# Editing a nanobody against a cupin domain

The surface covered by this nanobody combined charged side chains with a partly aromatic patch of β-strands. It belonged to the target, a (S)-ureidoglycine aminohydrolase cupin domain-containing protein from Betaproteobacteria.

Target sequence: MSASAPAASAPFLSDFRADPAPVHDNPRPDRLVQGNPDRTTWTHYSAPQGDFDCGFWACEPGAWRIAFPAGKEEFFHVISGRLRITSHAGEAREFGPGDACVIPAGFEGVFEVIEPVRKHFVVIDRNAG

Starting nanobody: DVQLVESGGGLVQPGGSLRLSCAASGFTISERETGWFRQAPGKEREFIGAIGGSGGSTYYAISERGRFTISRDNSKNTLYLQMNSLRPEDTAVYYCAAEGPRRPTYNGDPEFDYWGQGTLVTVSS

Computed backbone of the complex, before any changes:
Amino acid sequence: MSASAPAASAPFLSDFRADPAPVHDNPRPDRLVQGNPDRTTWTHYSAPQGDFDCGFWACEPGAWRIAFPAGKEEFFHVISGRLRITSHAGEAREFGPGDACVIPAGFEGVFEVIEPVRKHFVVIDRNAG
Amino acid sequence: DVQLVESGGGLVQPGGSLRLSCAASGFTISERETGWFRQAPGKEREFIGAIGGSGGSTYYAISERGRFTISRDNSKNTLYLQMNSLRPEDTAVYYCAAEGPRRPTYNGDPEFDYWGQGTLVTVSS
């Protein structure tokens, strides 16, 4: 009987000491503003519902347009490097080591990596699935 | 059943104007980024510009010089491309496109997965 399969083990911590396989990519070409920076993502935890992801991220210098849909928000904390986020209206903020930021749902603007960046990130998506 | 249907292409003289339409069905046009591409004979498909889903900001290819304007009418679920001061080098098949489903990864921005059939614009005297 298929019901004899054991229950999944109890949940445990995800402490970011694992070595998850990195995902390498670049910004979608139509969004590029400057360069074509290499991005690398190490996802340490993804919720089973698909609405919560977190991990480490690295990016080489360059700039591209970002557009957060309704329900998606990101928290990040810069480990190293320097980045700038400029809203579509032209207001900009820079972030360096130790700085944190929330990119809220509906945000449209430009994400620029000035010096090679590493950051912790947490993304929620209230409209996942 | 996402579908995009372009219309409004045709023959136009240099210096003329043309408005292309893209009727969307199977999704609400304000919920996804949508945009315009074109492909001239023997060339790669090239990005013209796009309009954001919820935020509605427009953006254009770096090479674009302000002759083209993207807009949409949410009540008609339709995307538009206004082309002014047309030149023979604008001769191409014009496509509208829409982002597909959200990707499960952090950096997995949706690709433009949905495409119309294209509408031919010929600029010739």
């Amino acid at each position: 009987m298929s019901a004899s399969a054991p229950a999944a083990s109890a949940p445990f911590l995800s402490d970011f000491r694992a070595d998850p396989a990195p995902v390498h990519d670049n910004p979608r070409p139509d969004r590029l503003v400057q360069g074509n920076p290499d991005r690398t993502t190490w996802t340490h935890y993804s919720a089973p519902q698909g609405d919560f992801d977190c991990g480490f991220w690295a990016c080489e210098p360059g700039a591209w347009r970002i557009a957060f849909p309704a329900g998606k928000e990101e928290f990040f904390h810069v480990i190293s490097g320097r980045l700038r986020i400029t809203s579509h209206a032209g207001e900009a903020r820079e972030f360096g080591p130790g700085d944190a930021c929330v990119i809220p749902a509906g945000f449209e603007g430009v994400f620029e990596v000035i010096e090679p960046v590493r950051k912790h990130f947490v993304v929620i998506d209230r409209n996942a699935g | 059943d996402v579908q995009l249907v372009e219309s409004g292409g045709g023959l136009v003289q240099p210096g003329g104007s043309l408005r292309l339409s893209c009727a969307a069905s199977g999704f609400t046009i304000s919920e996804r980024e949508t945009g315009w591409f074109r492909q001239a004979p023997g060339k790669e498909r090239e990005f013209i510009g796009a309009i954001g889903g919820s935020g509605g900001s427009t953006y254009y290819a770096i090479s674009e010089r302000g002759r083209f304007t993207i807009s949409r009418d949410n009540s008609k679920n339709t995307l538009y491309l206004q082309m002014n001061s047309l030149r023979p080098e604008d001769t191409a098949v014009y496509y509208c496109a829409a982002e597909g489903p959200r990707r499960p990864t952090y950096n997995g921005d949706p690709e433009f997965d949905y495409w119309g059939q294209g509408t031919l614009v010929t600029v010739s005297s």

All structures and binding effects were computed and would need confirming by experiment. Residues were numbered sequentially along each chain.

Initially, the binder's CDR1 loop paired with target Arg28 and Arg31, CDR2 gathered around target Glu108, and CDR3 stretched from those arginines to target Trp57 and Phe121. Each step edited the best design so far, and only improvements were carried forward.

## Step 1: p.Ser54Tyr and p.Tyr59Glu

In the p.Ser54Tyr and p.Tyr59Glu variant, predicted recognition of the target was poorer. In CDR2, Ser54 had grazed the target, while Tyr59 had hydrogen-bonded to target Arg28 and Asp30. Glutamate may have repelled that aspartate, but the variant could not be placed reliably.

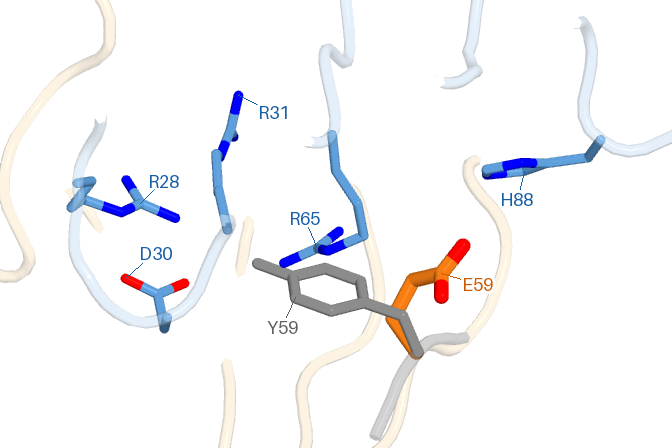
The p.Tyr59Glu edit (old side chain gray, new orange) near target Arg28, Asp30 and Arg65 (blue). In every panel, a dashed line is a polar contact in that particular model; a bond that most other predictions lack is treated as absent in the text.

## Step 2: p.Phe112Trp

In terms of predicted binding, p.Phe112Trp was an improvement and was kept. This CDR3 position still lay against target Arg28, but now also touched and hydrogen-bonded to target Asp30. Tryptophan's larger ring and NH donor probably suited that pair.

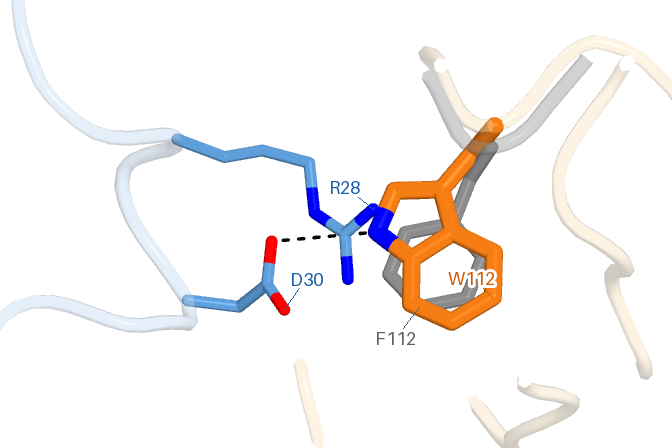
The p.Phe112Trp edit with target Arg28 and Asp30.

## Step 3: p.Glu33Tyr, p.Ser54Trp and p.Gly55Tyr

The binder bearing p.Glu33Tyr, p.Ser54Trp and p.Gly55Tyr was predicted to greatly underperform the best design so far. The new rings all found contacts, but CDR1 position 33 lost its salt bridges to target Arg28, Arg31 and Arg65, and the CDR2 backbone released target Glu108. Either loss could have outweighed the added packing.

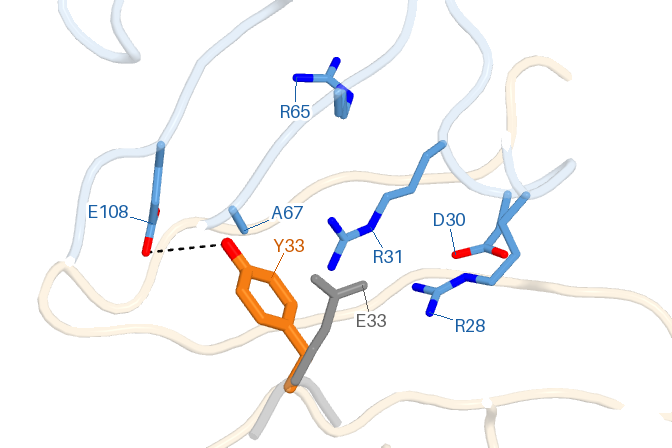
The p.Glu33Tyr edit with target Arg28, Arg31, Arg65 and Glu108.

## Step 4: p.Ser54Thr, p.Tyr106Leu and p.Asp109Gly

When introduced together, p.Ser54Thr, p.Tyr106Leu and p.Asp109Gly impaired predicted binding. In CDR3, Leu106 touched only target Phe121, lacking tyrosine's hydrogen bonds to target Glu74 and Lys119, and Gly109 forfeited a salt bridge to target Arg31. A new hydrogen bond from binder Thr54 to the target's Ala70 backbone apparently could not compensate.

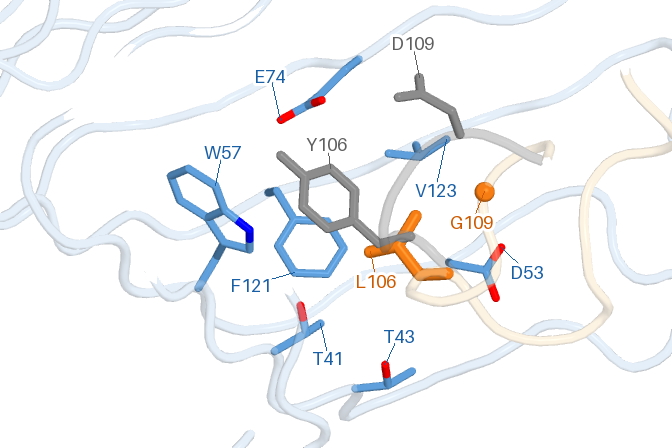
The p.Tyr106Leu and p.Asp109Gly edits with target Trp57, Glu74 and Phe121.

## Step 5: p.Ser57Asn, p.Asn107Lys and p.Trp112His

In the p.Ser57Asn, p.Asn107Lys and p.Trp112His variant, computed recognition was far poorer. The replaced residues had all made hydrogen bonds: Ser57 to target Glu108, Asn107 to target Asp25 and Thr41, and Trp112 to target Asp30. No dependable model of the complex emerged, leaving the cause unresolved.

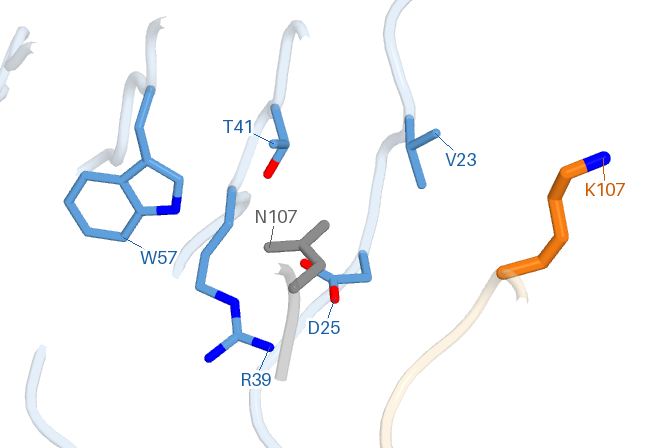
The p.Asn107Lys edit, laid onto the earlier pose, with target Asp25, Arg39 and Thr41.

## Step 6: p.Gly52Phe

For modelled binding, p.Gly52Phe was a gain and was carried forward. The CDR2 glycine had only brushed target Glu108, whereas phenylalanine nestled against target Arg31, Arg65, Ala67 and Glu108. It probably filled vacant space, since even charged side chains offer hydrocarbon stems for packing.

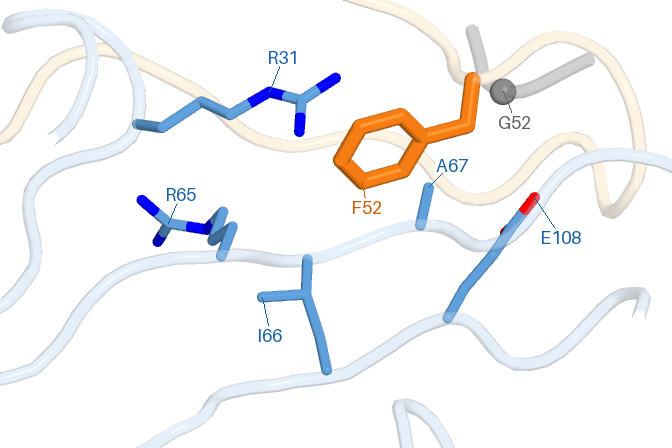
The p.Gly52Phe edit with target Arg31, Arg65, Ala67 and Glu108.

## Step 7: p.Gly55Ala and p.Tyr59Asn

The binder bearing p.Gly55Ala and p.Tyr59Asn fell far short of the best design so far in predicted binding. Its position 55 lost a backbone hydrogen bond to target Glu108, perhaps because the turn needed glycine's flexibility. Binder Asn59 bonded to the target's Asp30 backbone but lacked tyrosine's packing against target Arg31. Neither effect was isolated.

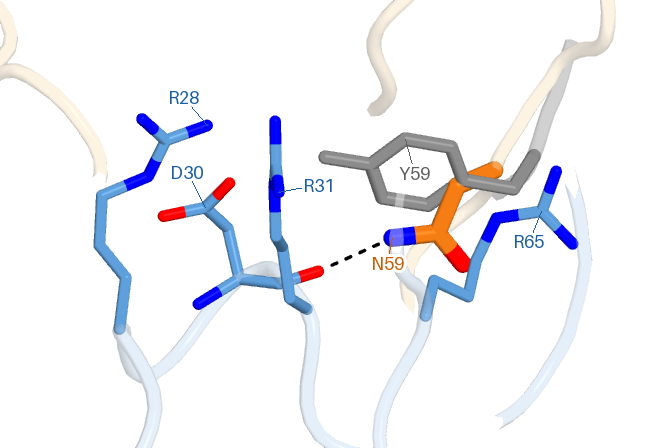
The p.Tyr59Asn edit with target Asp30, Arg31 and Arg65.

## Step 8: p.Phe52Asn

When introduced into this binder, p.Phe52Asn weakened predicted binding. The smaller, polar residue still met target Ala67 and Glu108 but missed target Arg31 and Arg65, supporting the space-filling interpretation. Farther away, binder Arg102 lost contacts, including its salt bridge to target Asp125.

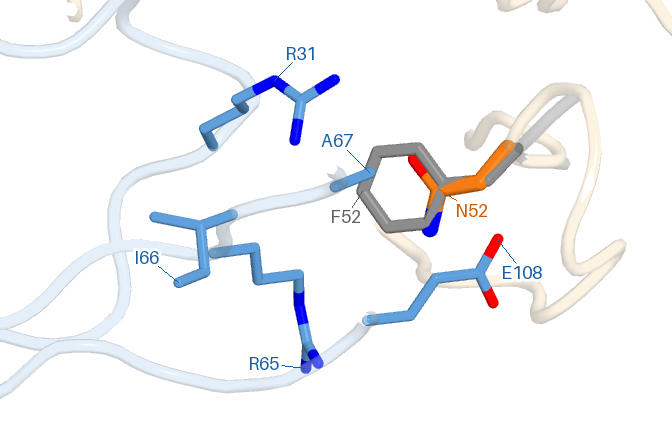
The p.Phe52Asn edit with target Arg31, Arg65, Ala67 and Glu108.

## Step 9: p.Thr105Gly, p.Tyr106His and p.Pro110Gln

In the p.Thr105Gly, p.Tyr106His and p.Pro110Gln variant, predicted recognition was better, and these CDR3 edits were kept. Binder Gly105 gained a backbone hydrogen bond to target Asp53. Binder His106 preserved tyrosine's hydrogen bonds to target Glu74 and Lys119 and also bonded to target Trp57. Binder Gln110 retained proline's backbone bond to target Arg28. The added bonds plausibly helped, though no edit could be credited alone.

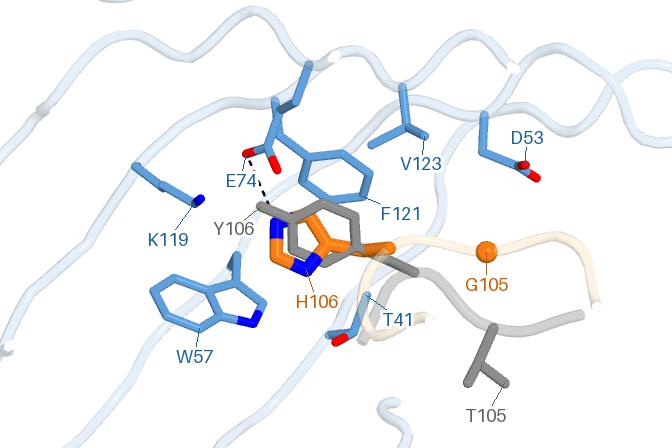
The p.Tyr106His and p.Thr105Gly edits with target Asp53, Trp57, Glu74 and Lys119.

## Step 10: p.Ser54Val and p.Pro104Arg

In terms of computed binding, p.Ser54Val with p.Pro104Arg was an improvement, and both were retained. Binder Val54 settled against target Pro69 and Gly106, which serine had merely skimmed. In CDR3, Pro104 had touched only target Gly50, while arginine added a salt bridge to target Asp53 and hydrogen bonds to the target backbone at Ala47 and Phe52. Closer packing, charge pairing or both may have helped.

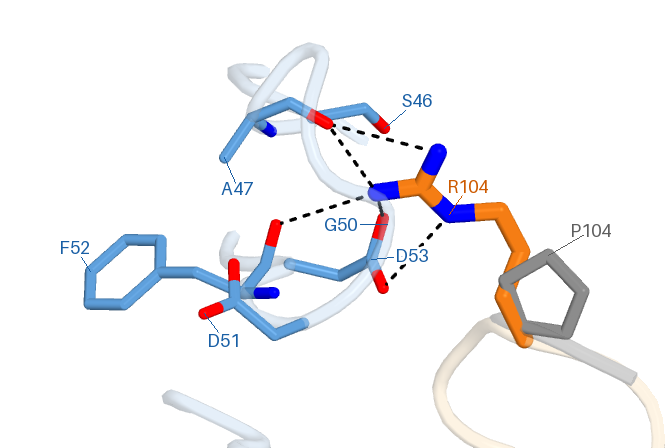
The p.Pro104Arg edit with target Ala47, Gly50, Phe52 and Asp53.

## Step 11: p.Phe52Leu, p.Asn107Leu and p.Asp109Glu

The binder bearing p.Phe52Leu, p.Asn107Leu and p.Asp109Glu was predicted to perform far below the best design so far. Its Leu52 missed target Arg31 and Arg65, and its Leu107 traded hydrogen bonds with target Asp25, Thr41 and Trp57 for contacts with aromatic rings. Binder Glu109 kept the salt bridge to target Arg39, making the leucines likelier causes.

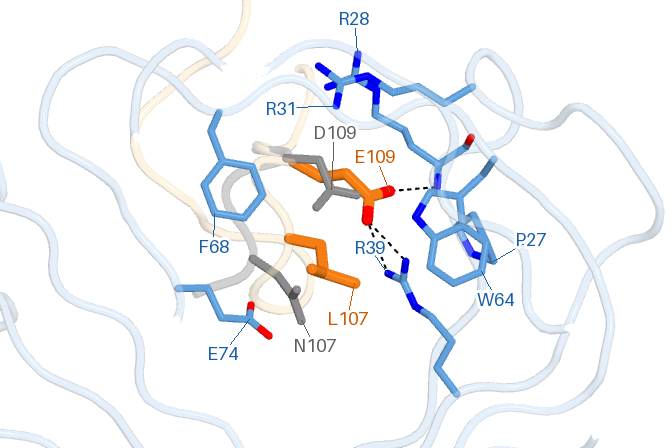
The p.Asn107Leu and p.Asp109Glu edits, with the old binder laid onto the new pose, near target Arg39, Trp64 and Phe68.

## Step 12: p.His106Ile

Once introduced, p.His106Ile impaired modelled binding. Isoleucine touched only target Phe121 and could not hydrogen-bond to target Trp57, Glu74 or Lys119. Binder Arg102 also lost contacts. Together with the earlier leucine, this suggested that the site preferred a polar ring.

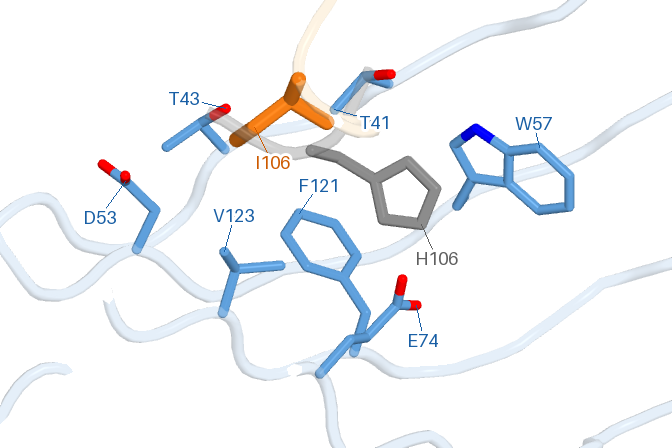
The p.His106Ile edit with target Trp57, Glu74 and Phe121.

## Step 13: p.Arg104Pro, p.His106Tyr and p.Trp112Phe

In the p.Arg104Pro, p.His106Tyr and p.Trp112Phe variant, recognition was predicted to be poorer. Restoring these starting residues cost binder position 104 its steady contacts, 106 its hydrogen bond to target Trp57, and 112 its hydrogen bond to target Asp30. Any of these losses could have contributed.

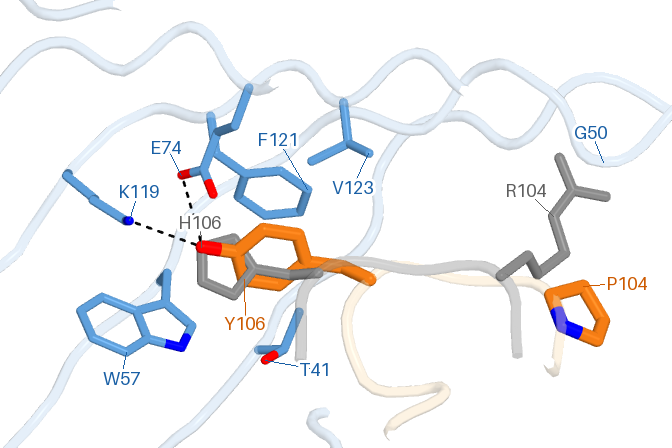
The p.His106Tyr and p.Arg104Pro edits with target Gly50, Trp57 and Glu74.

## Step 14: p.Ser57Asn and p.Glu111Leu

For predicted binding, p.Ser57Asn with p.Glu111Leu was a large setback. Binder Asn57 hydrogen-bonded to target His88 and Glu108, but the binder backbone at 56 and 57 released that glutamate, and binder Phe52 left target Arg31 and Arg65. CDR3 position 111 lost only a glancing contact with target Arg28, so disruption of CDR2 seemed the likelier explanation.

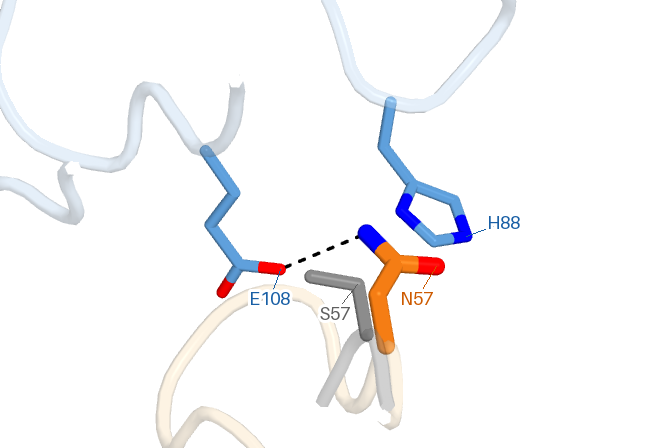
The p.Ser57Asn edit with target His88 and Glu108.

## Step 15: p.Trp112Tyr

The binder bearing p.Trp112Tyr greatly underperformed the best design so far in computed binding. Tyrosine stayed against target Arg28 but lost target Asp30, suggesting that its hydroxyl could not stand in for tryptophan's NH. Binder Phe52 and Arg102 also lost packing, which may have deepened the decline.

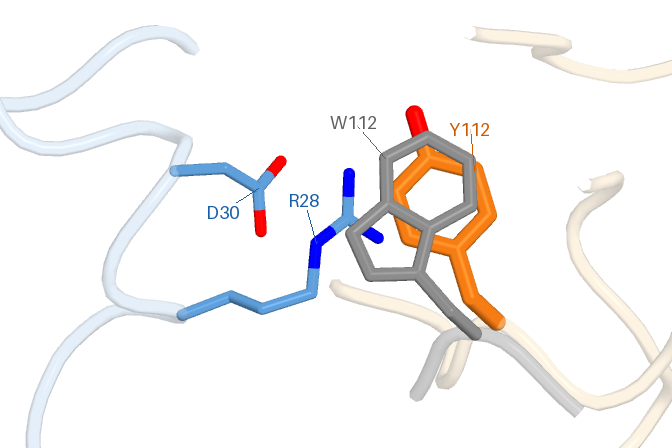
The p.Trp112Tyr edit with target Arg28 and Asp30.

## Step 16: p.Gln110Glu

When introduced into this binder, p.Gln110Glu left predicted binding about the same, so glutamine stayed. This position bonded to target Arg28 through its backbone with proline, glutamine or glutamate alike, which probably explained the tolerance.

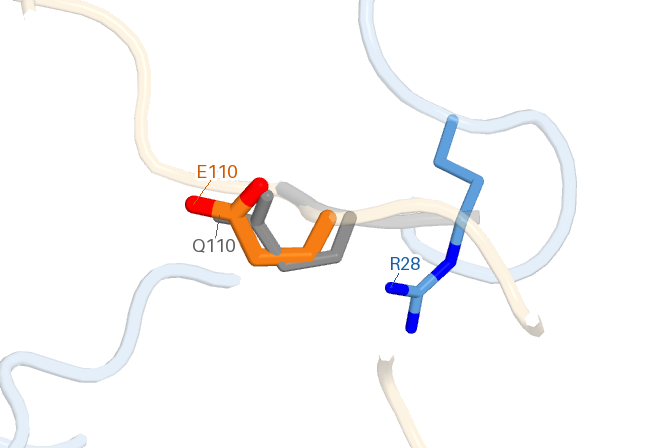
The p.Gln110Glu edit with target Arg28.

## The final design

The best design overall combined p.Gly52Phe, p.Ser54Val, p.Pro104Arg, p.Thr105Gly, p.Tyr106His, p.Pro110Gln and p.Phe112Trp. It was predicted to bind far better than the start, with a confidently modelled interface.

Final sequence: DVQLVESGGGLVQPGGSLRLSCAASGFTISERETGWFRQAPGKEREFIGAIFGVGGSTYYAISERGRFTISRDNSKNTLYLQMNSLRPEDTAVYYCAAEGPRRRGHNGDQEWDYWGQGTLVTVSS

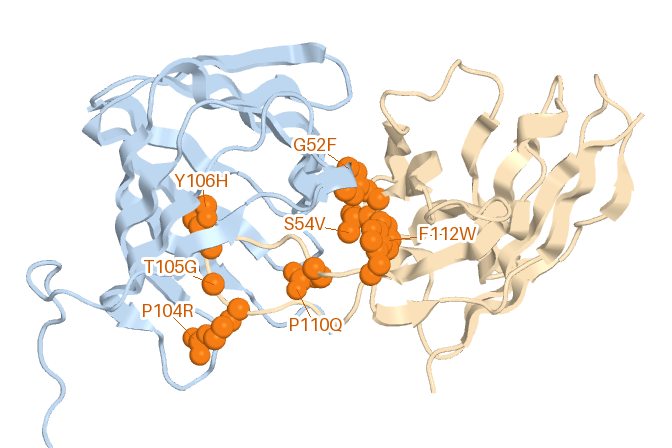
The final complex, with the target pale blue, the binder pale orange and the changed side chains as orange spheres.

## What this target wanted

Around target Arg28, Asp30 and Arg31, the predictions favored a binder with acidic Glu33 and Glu99 alongside the hydrogen-bonding rings of Tyr59 and Trp112. Near target Glu108, they favored a CDR2 with space-filling Phe52, compact Val54, and small Gly55, Gly56 and Ser57 supplying backbone hydrogen bonds.

Along the strands, the favored CDR3 matched Arg102 to target Asp125, Arg104 and Gly105 to target Asp53, and Asp109 to target Arg39, with polar His106 and Asn107 beside target Trp57. Several of these preferences rested on combined edits or modelled contacts alone.

Single edits gave the clearest predictions of what to avoid in the binder: a small polar residue at 52, an aliphatic one at 106, and tyrosine at 112. Combined edits also cautioned against removing the charge at 33, replacing Asn107 or Tyr59, and enlarging Gly55 or Ser57.